# Designing a nanobody against a globin-like protein

The starting design is a 117-residue nanobody whose three binding loops, the CDRs, rest against a patch of helices and loops on a globin-like protein from Comamonadaceae. All structures and binding effects described here are computed, not measured.

Starting nanobody: EVQLVESGGGLVQPGGSLTLSCAASGFPIDLYILAWYRQAPGKKRELVAYITLVRTTRYMKSVKGRFTISRDNAKNSVYLQMNSLRAEDTAVYYCAARYVLSDDPYWGQGTLVTVSS

Target: MDTTAKRPLDADSITALVYGFYADVRADAQLGPLFDRAIGAHWDAHLARMVDFWSTVALGARSFKGDVFGKHMAVQGVEPGHFAIWLRLWGQRTDALFEPEVARELQQAAQGIARNLFRGYFG

Predicted complex (target, then binder):
Amino acid sequence: MDTTAKRPLDADSITALVYGFYADVRADAQLGPLFDRAIGAHWDAHLARMVDFWSTVALGARSFKGDVFGKHMAVQGVEPGHFAIWLRLWGQRTDALFEPEVARELQQAAQGIARNLFRGYFG
Amino acid sequence: EVQLVESGGGLVQPGGSLTLSCAASGFPIDLYILAWYRQAPGKKRELVAYITLVRTTRYMKSVKGRFTISRDNAKNSVYLQMNSLRAEDTAVYYCAARYVLSDDPYWGQGTLVTVSS
């Protein structure tokens, strides 16, 4: 087995995806400052909420209850180009962790979420 | 207006098969977790199966191996293939859709499945 073996879709791999993705987001020159400003000292809570969210999306967990749309609409400084960066980073992480079929499904879900939020910001 | 409309219910003999369909209108199902519930007379409504945005499925123990849930986002529909039906599967079956970004689930009006000799 090579050292880059793909993972099955489960609670552990969703946790790895979320933590890895947001590490990439925080390291990004454009997204990092945006997310750090919006989240401030609450990164641990944000990551936990995002694990719950993506566990709901991918696994059907009942753990997430929240208003993703409304929370994002309150964030200032979001620009159209930020969505492209976000989706690229998500694509890179999902491709790295999962077989192509699973990665594609996660990417399609993220594209749908991004489209919904984009319409909320820019009309 | 948002609607979920179930169809395909009816009378079937034990060991038989039925396919339930649920057509959504007024919204695209692509960001919804889709589920089938059922309620027998005098009993509580129970989750039968669900399917996520990435097609992960879960089934209640008593139907696993006999029932299959599927989704067709292009047709805005969710299905429940029911095989090897038993008398205890008799119930009104409800389609449900839960939006992953927020909100409570939408419910259909139900379709009756009767398994009897």
């Amino acid at each position: 087995m090579d050292t880059t073996a793909k993972r099955p879709l489960d609670a552990d791999s969703i946790t790895a995806l979320v933590y890895g993705f947001y590490a990439d987001v925080r390291a990004d020159a454009q997204l990092g400052p945006l997310f750090d400003r919006a989240i401030g000292a609450h990164w641990d809570a944000h990551l936990a909420r995002m694990v719950d969210f993506w566990s709901t999306v991918a696994l059907g967990a009942r753990s997430f209850k929240g208003d993703v749309f409304g929370k994002h609409m309150a964030v200032q400084g979001v620009e159209p180009g930020h969505f492209a960066i976000w989706l690229r980073l998500w694509g890179q992480r999902t491709d790295a962790l999962f077989e192509p079929e699973v990665a594609r499904e996660l990417q399609q879900a993220a594209q749908g979420i991004a489209r919904n939020l984009f319409r909320g910001y820019f009309g | 207006e948002v609607q979920l409309v179930e169809s395909g219910g009816g009378l079937v003999q034990p060991g038989g098969s039925l396919t339930l369909s649920c057509a959504a209108s007024g919204f695209p199902i692509d960001l919804y977790i889709l589920a089938w519930y059922r309620q027998a007379p005098g009993k509580k409504r129970e989750l039968v199966a669900y399917i996520t945005l990435v097609r992960t499925t879960r089934y209640m123990k008593s139907v696993k191996g006999r029932f299959t849930i599927s989704r067709d986002n292009a047709k805005n529909s969710v299905y429940l293939q029911m095989n090897s039906l038993r008398a205890e599967d008799t119930a009104v079956y409800y389609c449900a859709a839960r939006y992953v970004l927020s909100d409570d689930p939408y419910w259909g009006q139900g379709t009756l499945v009767t398994v009897s000799s």

Residues are numbered sequentially along each chain, not by an antibody scheme. In CDR1, L31 lies against target G112 and I113, and I33 against target T56. In CDR2, Y50, T52 and T56 hydrogen-bond to the target backbone at A58 and L59, L53 and V54 add nonpolar contacts, and R55 forms a salt bridge with target E105. In CDR3, Y99 hydrogen-bonds to target N116, V100 meets target V57, and L101 nestles among target F53, V68, I113 and N116.

Each candidate makes a few swaps in the template, the best design so far.

1. What happens with D30S, Y50K and T52A? The modelled interface deteriorates. Position 30 only grazes the target to begin with. In CDR2, lysine trades the tyrosine's hydrogen bond to target L59 for one to G60, while alanine lacks the hydroxyl to bond with target A58. Those changes may outweigh a new backbone bond between binder L53 and target V57.

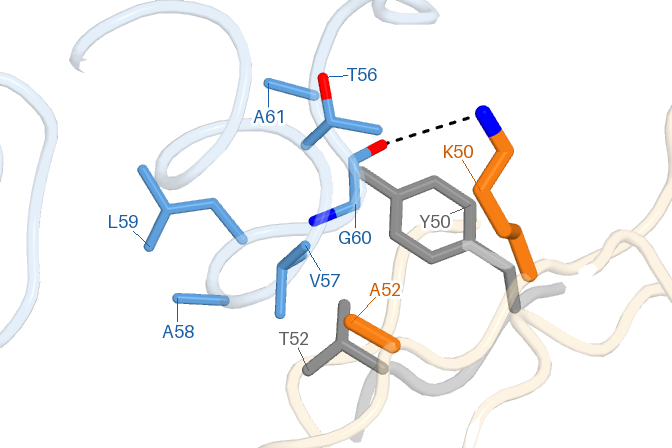
T52A and Y50K beside target A58, L59 and G60, with old side chains gray, new ones orange and target residues blue. In every panel, a dashed line is a polar contact in that particular model; some don't hold up in repeat predictions, and the text doesn't count them.

2. How do I33E and R98K fare? This candidate is far less likely to bind, by the model. Glutamate gives up the isoleucine's contact with target T56, and lysine loses the arginine's faint touch on target T56 and A61. Binder Y50 and L101 also lose hydrogen bonds to the target backbone. A charge at a nonpolar contact may unsettle the neighboring loops.

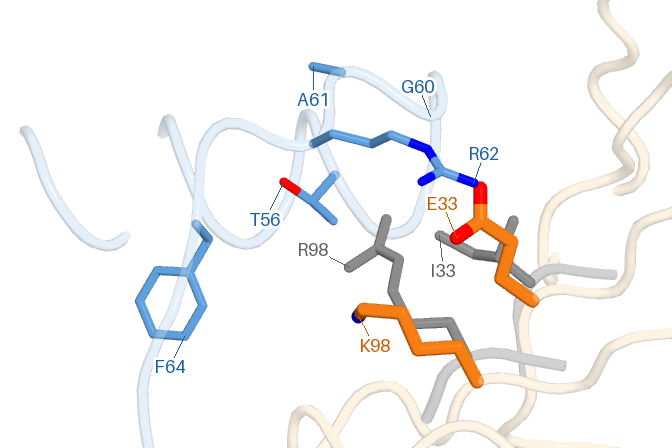
I33E and R98K near target T56, A61 and R62.

3. What about Y50S with T52V? Predicted binding is about the same, so the template stays. Both CDR2 side chains lose their hydrogen bonds, but valine settles against target V57 and A58. Binder L53 gains a backbone bond to target V57, and R55 adds a salt bridge to target E101 and a backbone bond to E105, which may offset the losses.

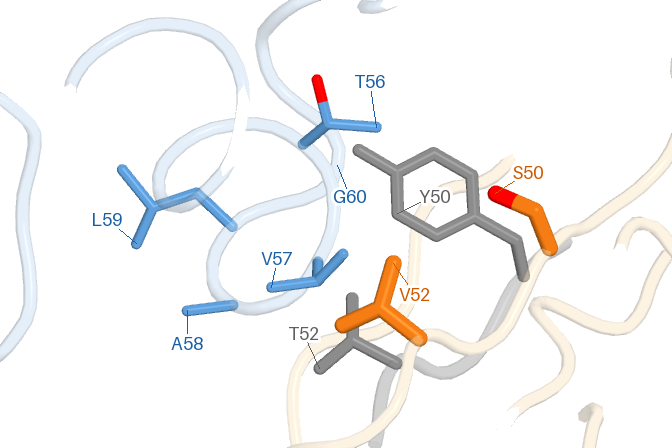
T52V and Y50S along the target stretch from T56 to G60.

4. What do T52S and V54K do? They are predicted to impair binding severely, and the nanobody has no reliable placement. Serine keeps a hydroxyl at position 52, but lysine brings a long, charged chain to where valine fits against target A58, E105 and L106. That mismatch is a plausible cause.

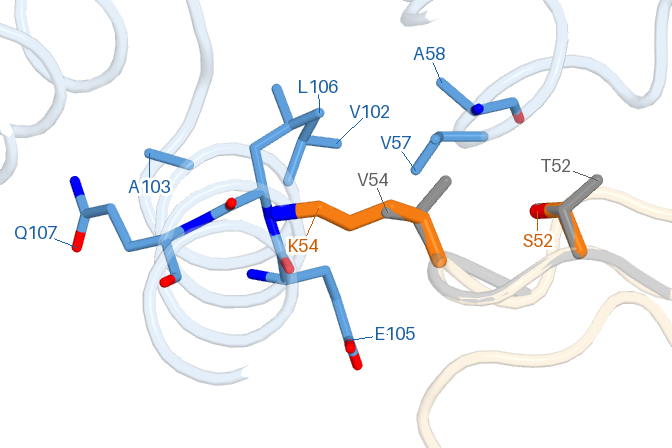
V54K and T52S, laid onto the template's pose, near target A58, E105 and L106.

5. Where do R55K and V100W lead? The modelled interaction gets much weaker, with no trustworthy pose to inspect. Lysine retains the charge that pairs with target E105, though with less reach. Tryptophan is much bulkier than valine and may not fit against target V57.

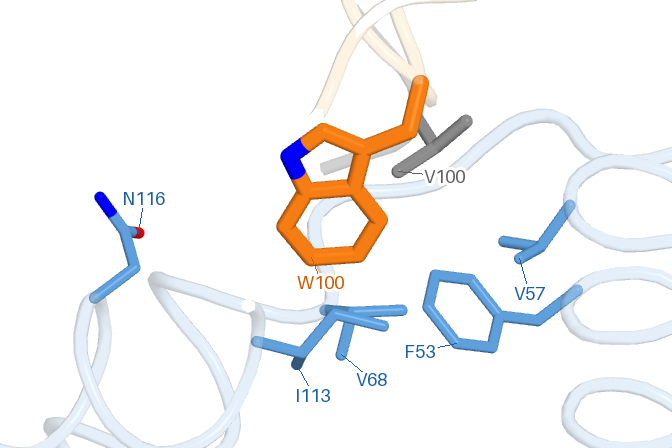
V100W among target F53, V57, V68 and I113.

6. How does the design respond to L31R, V54L and S102K? The modelled interface deteriorates sharply, leaving the pose uncertain. Arginine replaces a nonpolar contact with target G112 and I113, leucine changes the branching beside target A58, and lysine adds charge near target G66. Any of these could contribute.

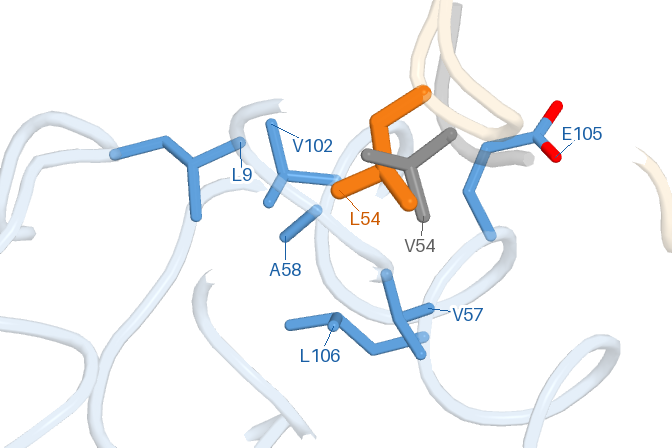
V54L beside target L9, A58, E105 and L106.

7. What follows from L53F, V54I and Y99R? By the model, binding becomes far less likely, and no dependable pose emerges. Two adjacent CDR2 side chains grow where the loop meets target V57 and A58, which could crowd it. Arginine also replaces the tyrosine that bonds to target N116, so the cause stays open.

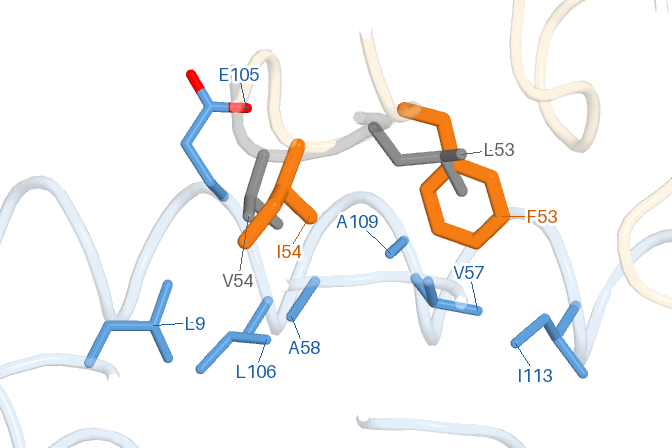
V54I and L53F near target V57, A58, L106 and A109.

8. What is the effect of I33V, V100I and S102D? The modelled interaction weakens greatly, and the nanobody's position is unresolved. The side chain facing target T56 loses a carbon, the one facing target V57 gains one, and a negative charge appears near target G66. The nonpolar contacts may need a precise fit, or the aspartate may be unwelcome.

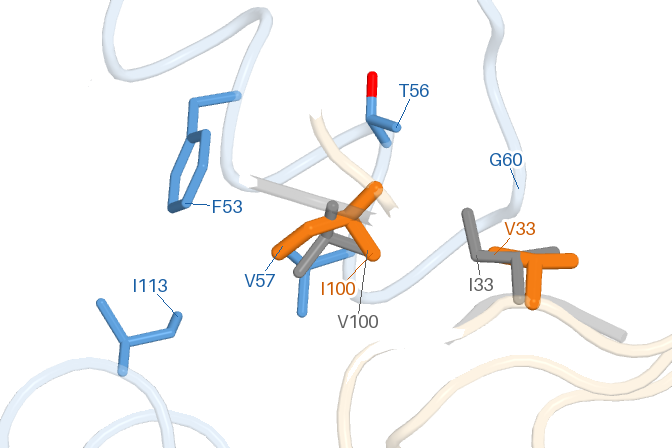
V100I and I33V beside target F53, T56 and V57.

9. How do L31T, R98T and L101K compare with the template? The modelled interface holds roughly level, and the swaps are not kept. Lysine abandons the leucine's nonpolar contacts and backbone bond, only brushing target D67 and F69, and T98 makes no lasting contact. In possible compensation, T31 keeps the old packing and bonds to target N116, V100 reaches target F53, and L53 bonds to the backbone of target V57.

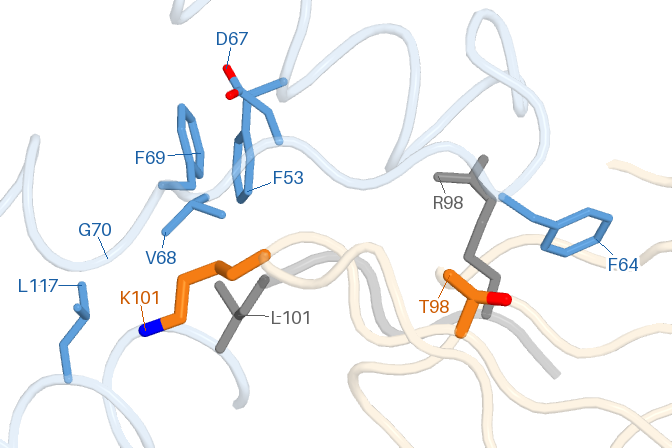
L101K and R98T with target F53, D67, V68 and F69.

10. What comes of L31G, Y50P and Y99P? Together they are predicted to impair binding. Glycine has no side chain to cover target G112 and I113, and the prolines lose the tyrosines' hydrogen bonds to target L59 and N116. Binder L101 leaves target F53 and I113. Binder L53 and V100 pick up contacts there, apparently without making up the difference.

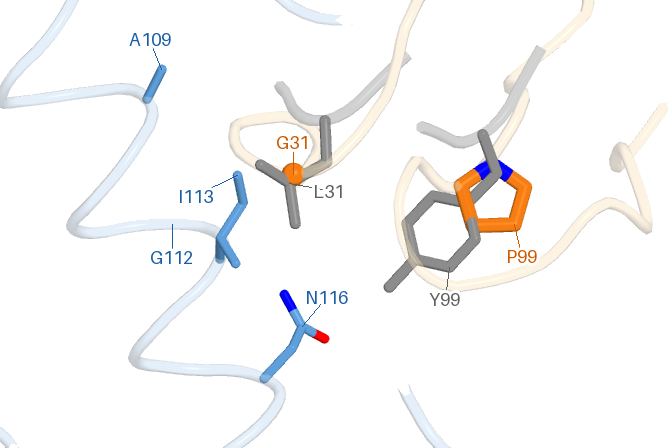
L31G and Y99P near target G112, I113 and N116.

11. What if CDR2 takes T52M, V54F and T56Y? The model finds this candidate much less likely to bind and cannot place it with confidence. All three original side chains are compact and gather around target A58, with both threonines bonding to its backbone. Three larger replacements probably overfill that space.

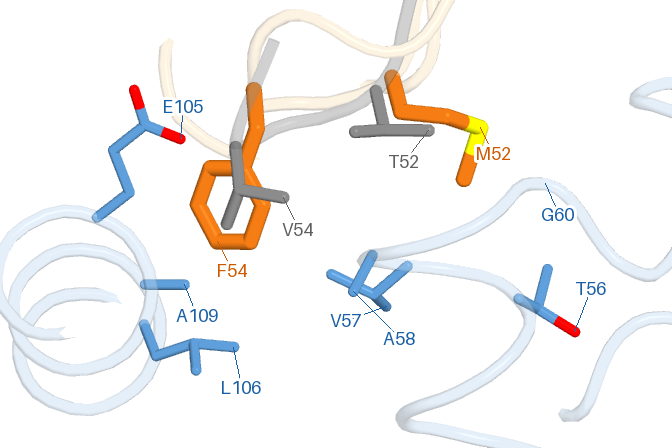
V54F and T52M around target V57, A58, E105 and L106.

12. How do L101M and D103E play out? Predicted binding is essentially unchanged, and the template stands. Methionine keeps contact with target F53 and reaches F64, but gives up V68, I113 and N116, perhaps an even trade for this flexible, nonpolar chain. Neither acid at binder position 103 engages the target steadily.

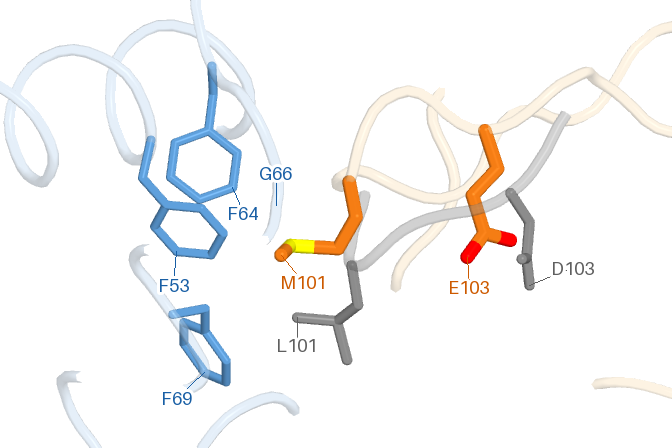
L101M and D103E near target F53 and F64, with the old binder laid onto the new pose.

13. What happens with V54I and T56V? The modelled interface improves, and this candidate becomes the template. Isoleucine keeps the contacts with target A58, E105 and L106 and extends to L9. Valine at 56 loses the hydrogen bond to target A58 and lightly touches L9, A58 and L59. A more nonpolar CDR2 seems to suit this patch, though neither swap is tested alone.

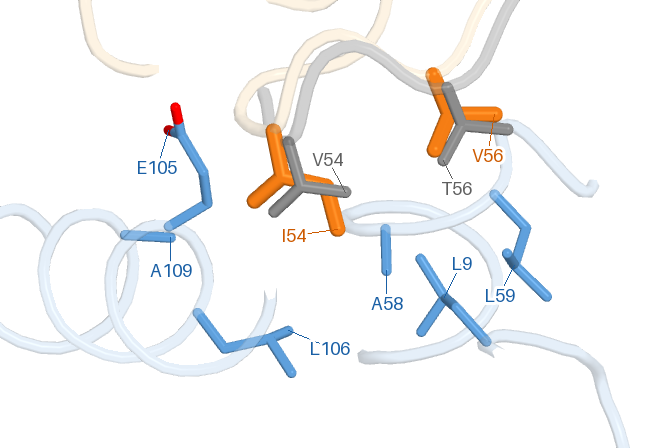
V54I and T56V beside target L9, A58, L59 and L106.

14. What do L31Q, R98V and D103T do? The modelled interaction gets far weaker. Glutamine stays against target G112 but exchanges packing on I113 and N116 for a hydrogen bond to the I113 backbone. Valine removes a positive charge near target R62, T103 meets target K65, and binder V56 settles onto target L59. Several of these changes look favorable, so the contacts do not explain so large a drop.

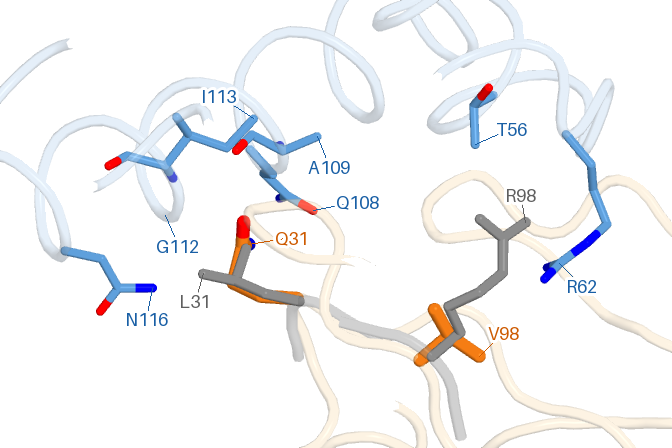
L31Q and R98V with target R62, G112, I113 and N116.

15. How do I33P, Y50R and L53V fare? They are predicted to impair binding heavily, leaving no credible pose. Proline may distort the backbone facing target T56. Arginine replaces a tyrosine that bonds to and lies against target L59 and G60, and valine shortens the reach toward target V57.

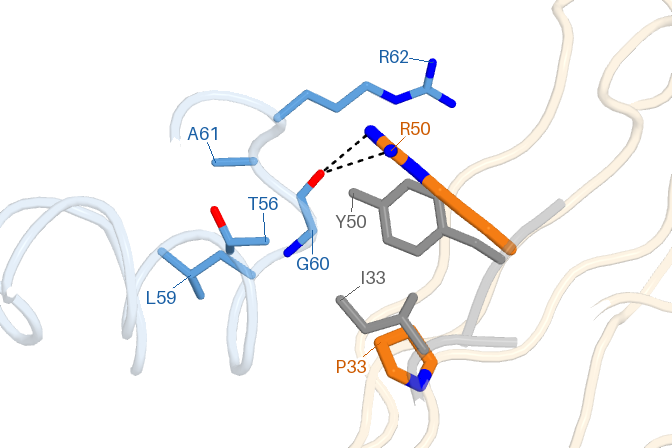
Y50R and I33P near target T56, L59, G60 and R62.

16. Where do I54V, Y99S and L101M lead? They are predicted to improve binding, and all three are kept. Restoring valine drops the contact with target L9, and serine loses the bond to target N116. Methionine holds onto target V68 and I113 and reaches L117, while giving up N116 and a backbone bond to F69. Binder L53 gains a backbone bond to target V57. The loops may seat better together, but methionine cannot take sole credit, especially as candidate 12 includes it without a gain.

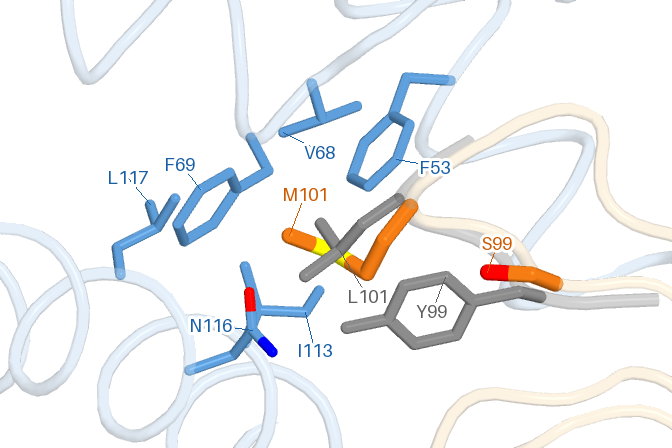
L101M and Y99S among target V68, I113, N116 and L117.

Candidate 16 is the best overall. It differs from the start by T56V, Y99S and L101M, has a confidently predicted interface, and is far more likely to bind than the starting design, by the model.

Final nanobody: EVQLVESGGGLVQPGGSLTLSCAASGFPIDLYILAWYRQAPGKKRELVAYITLVRVTRYMKSVKGRFTISRDNAKNSVYLQMNSLRAEDTAVYYCAARSVMSDDPYWGQGTLVTVSS

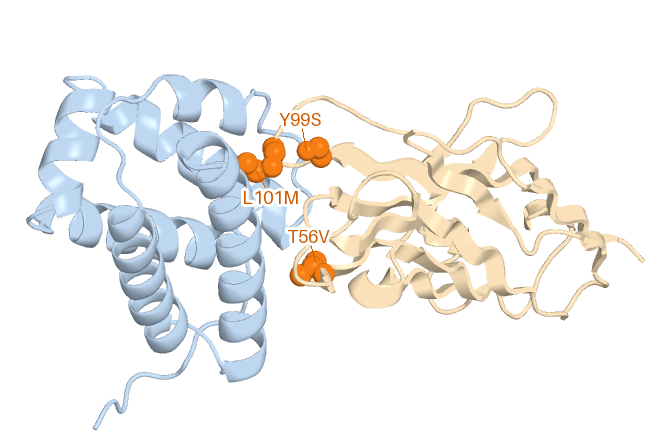
The final complex, with the target pale blue, the binder pale orange and side chains that differ from the start as orange spheres.

What does this target want from a binder? The predictions favor modestly sized nonpolar side chains, supported by hydrogen bonds to the target backbone. In CDR2, that means leucine at 53 against target V57 and A109, valine or isoleucine at 54 against target A58 and L106, and valine at 56, which both improved designs share. Binder Y50 and T52 bond to the target backbone, although serine and valine together can stand in for them, and R55 pairs with target E105.

In the other loops, the predictions favor L31 over target G112 and I113, I33 against target T56, V100 against target V57, and methionine at 101 among target V68, I113 and L117. Serine suffices at 99 in that setting.

The changes to avoid are charged or aromatic residues at binder position 54, several enlargements at once in CDR2, and prolines at contact positions. Every candidate that alters I33, L53 or V100 also does much worse in the model. Because the swaps always come in groups, these cautions apply most firmly to the combinations tried.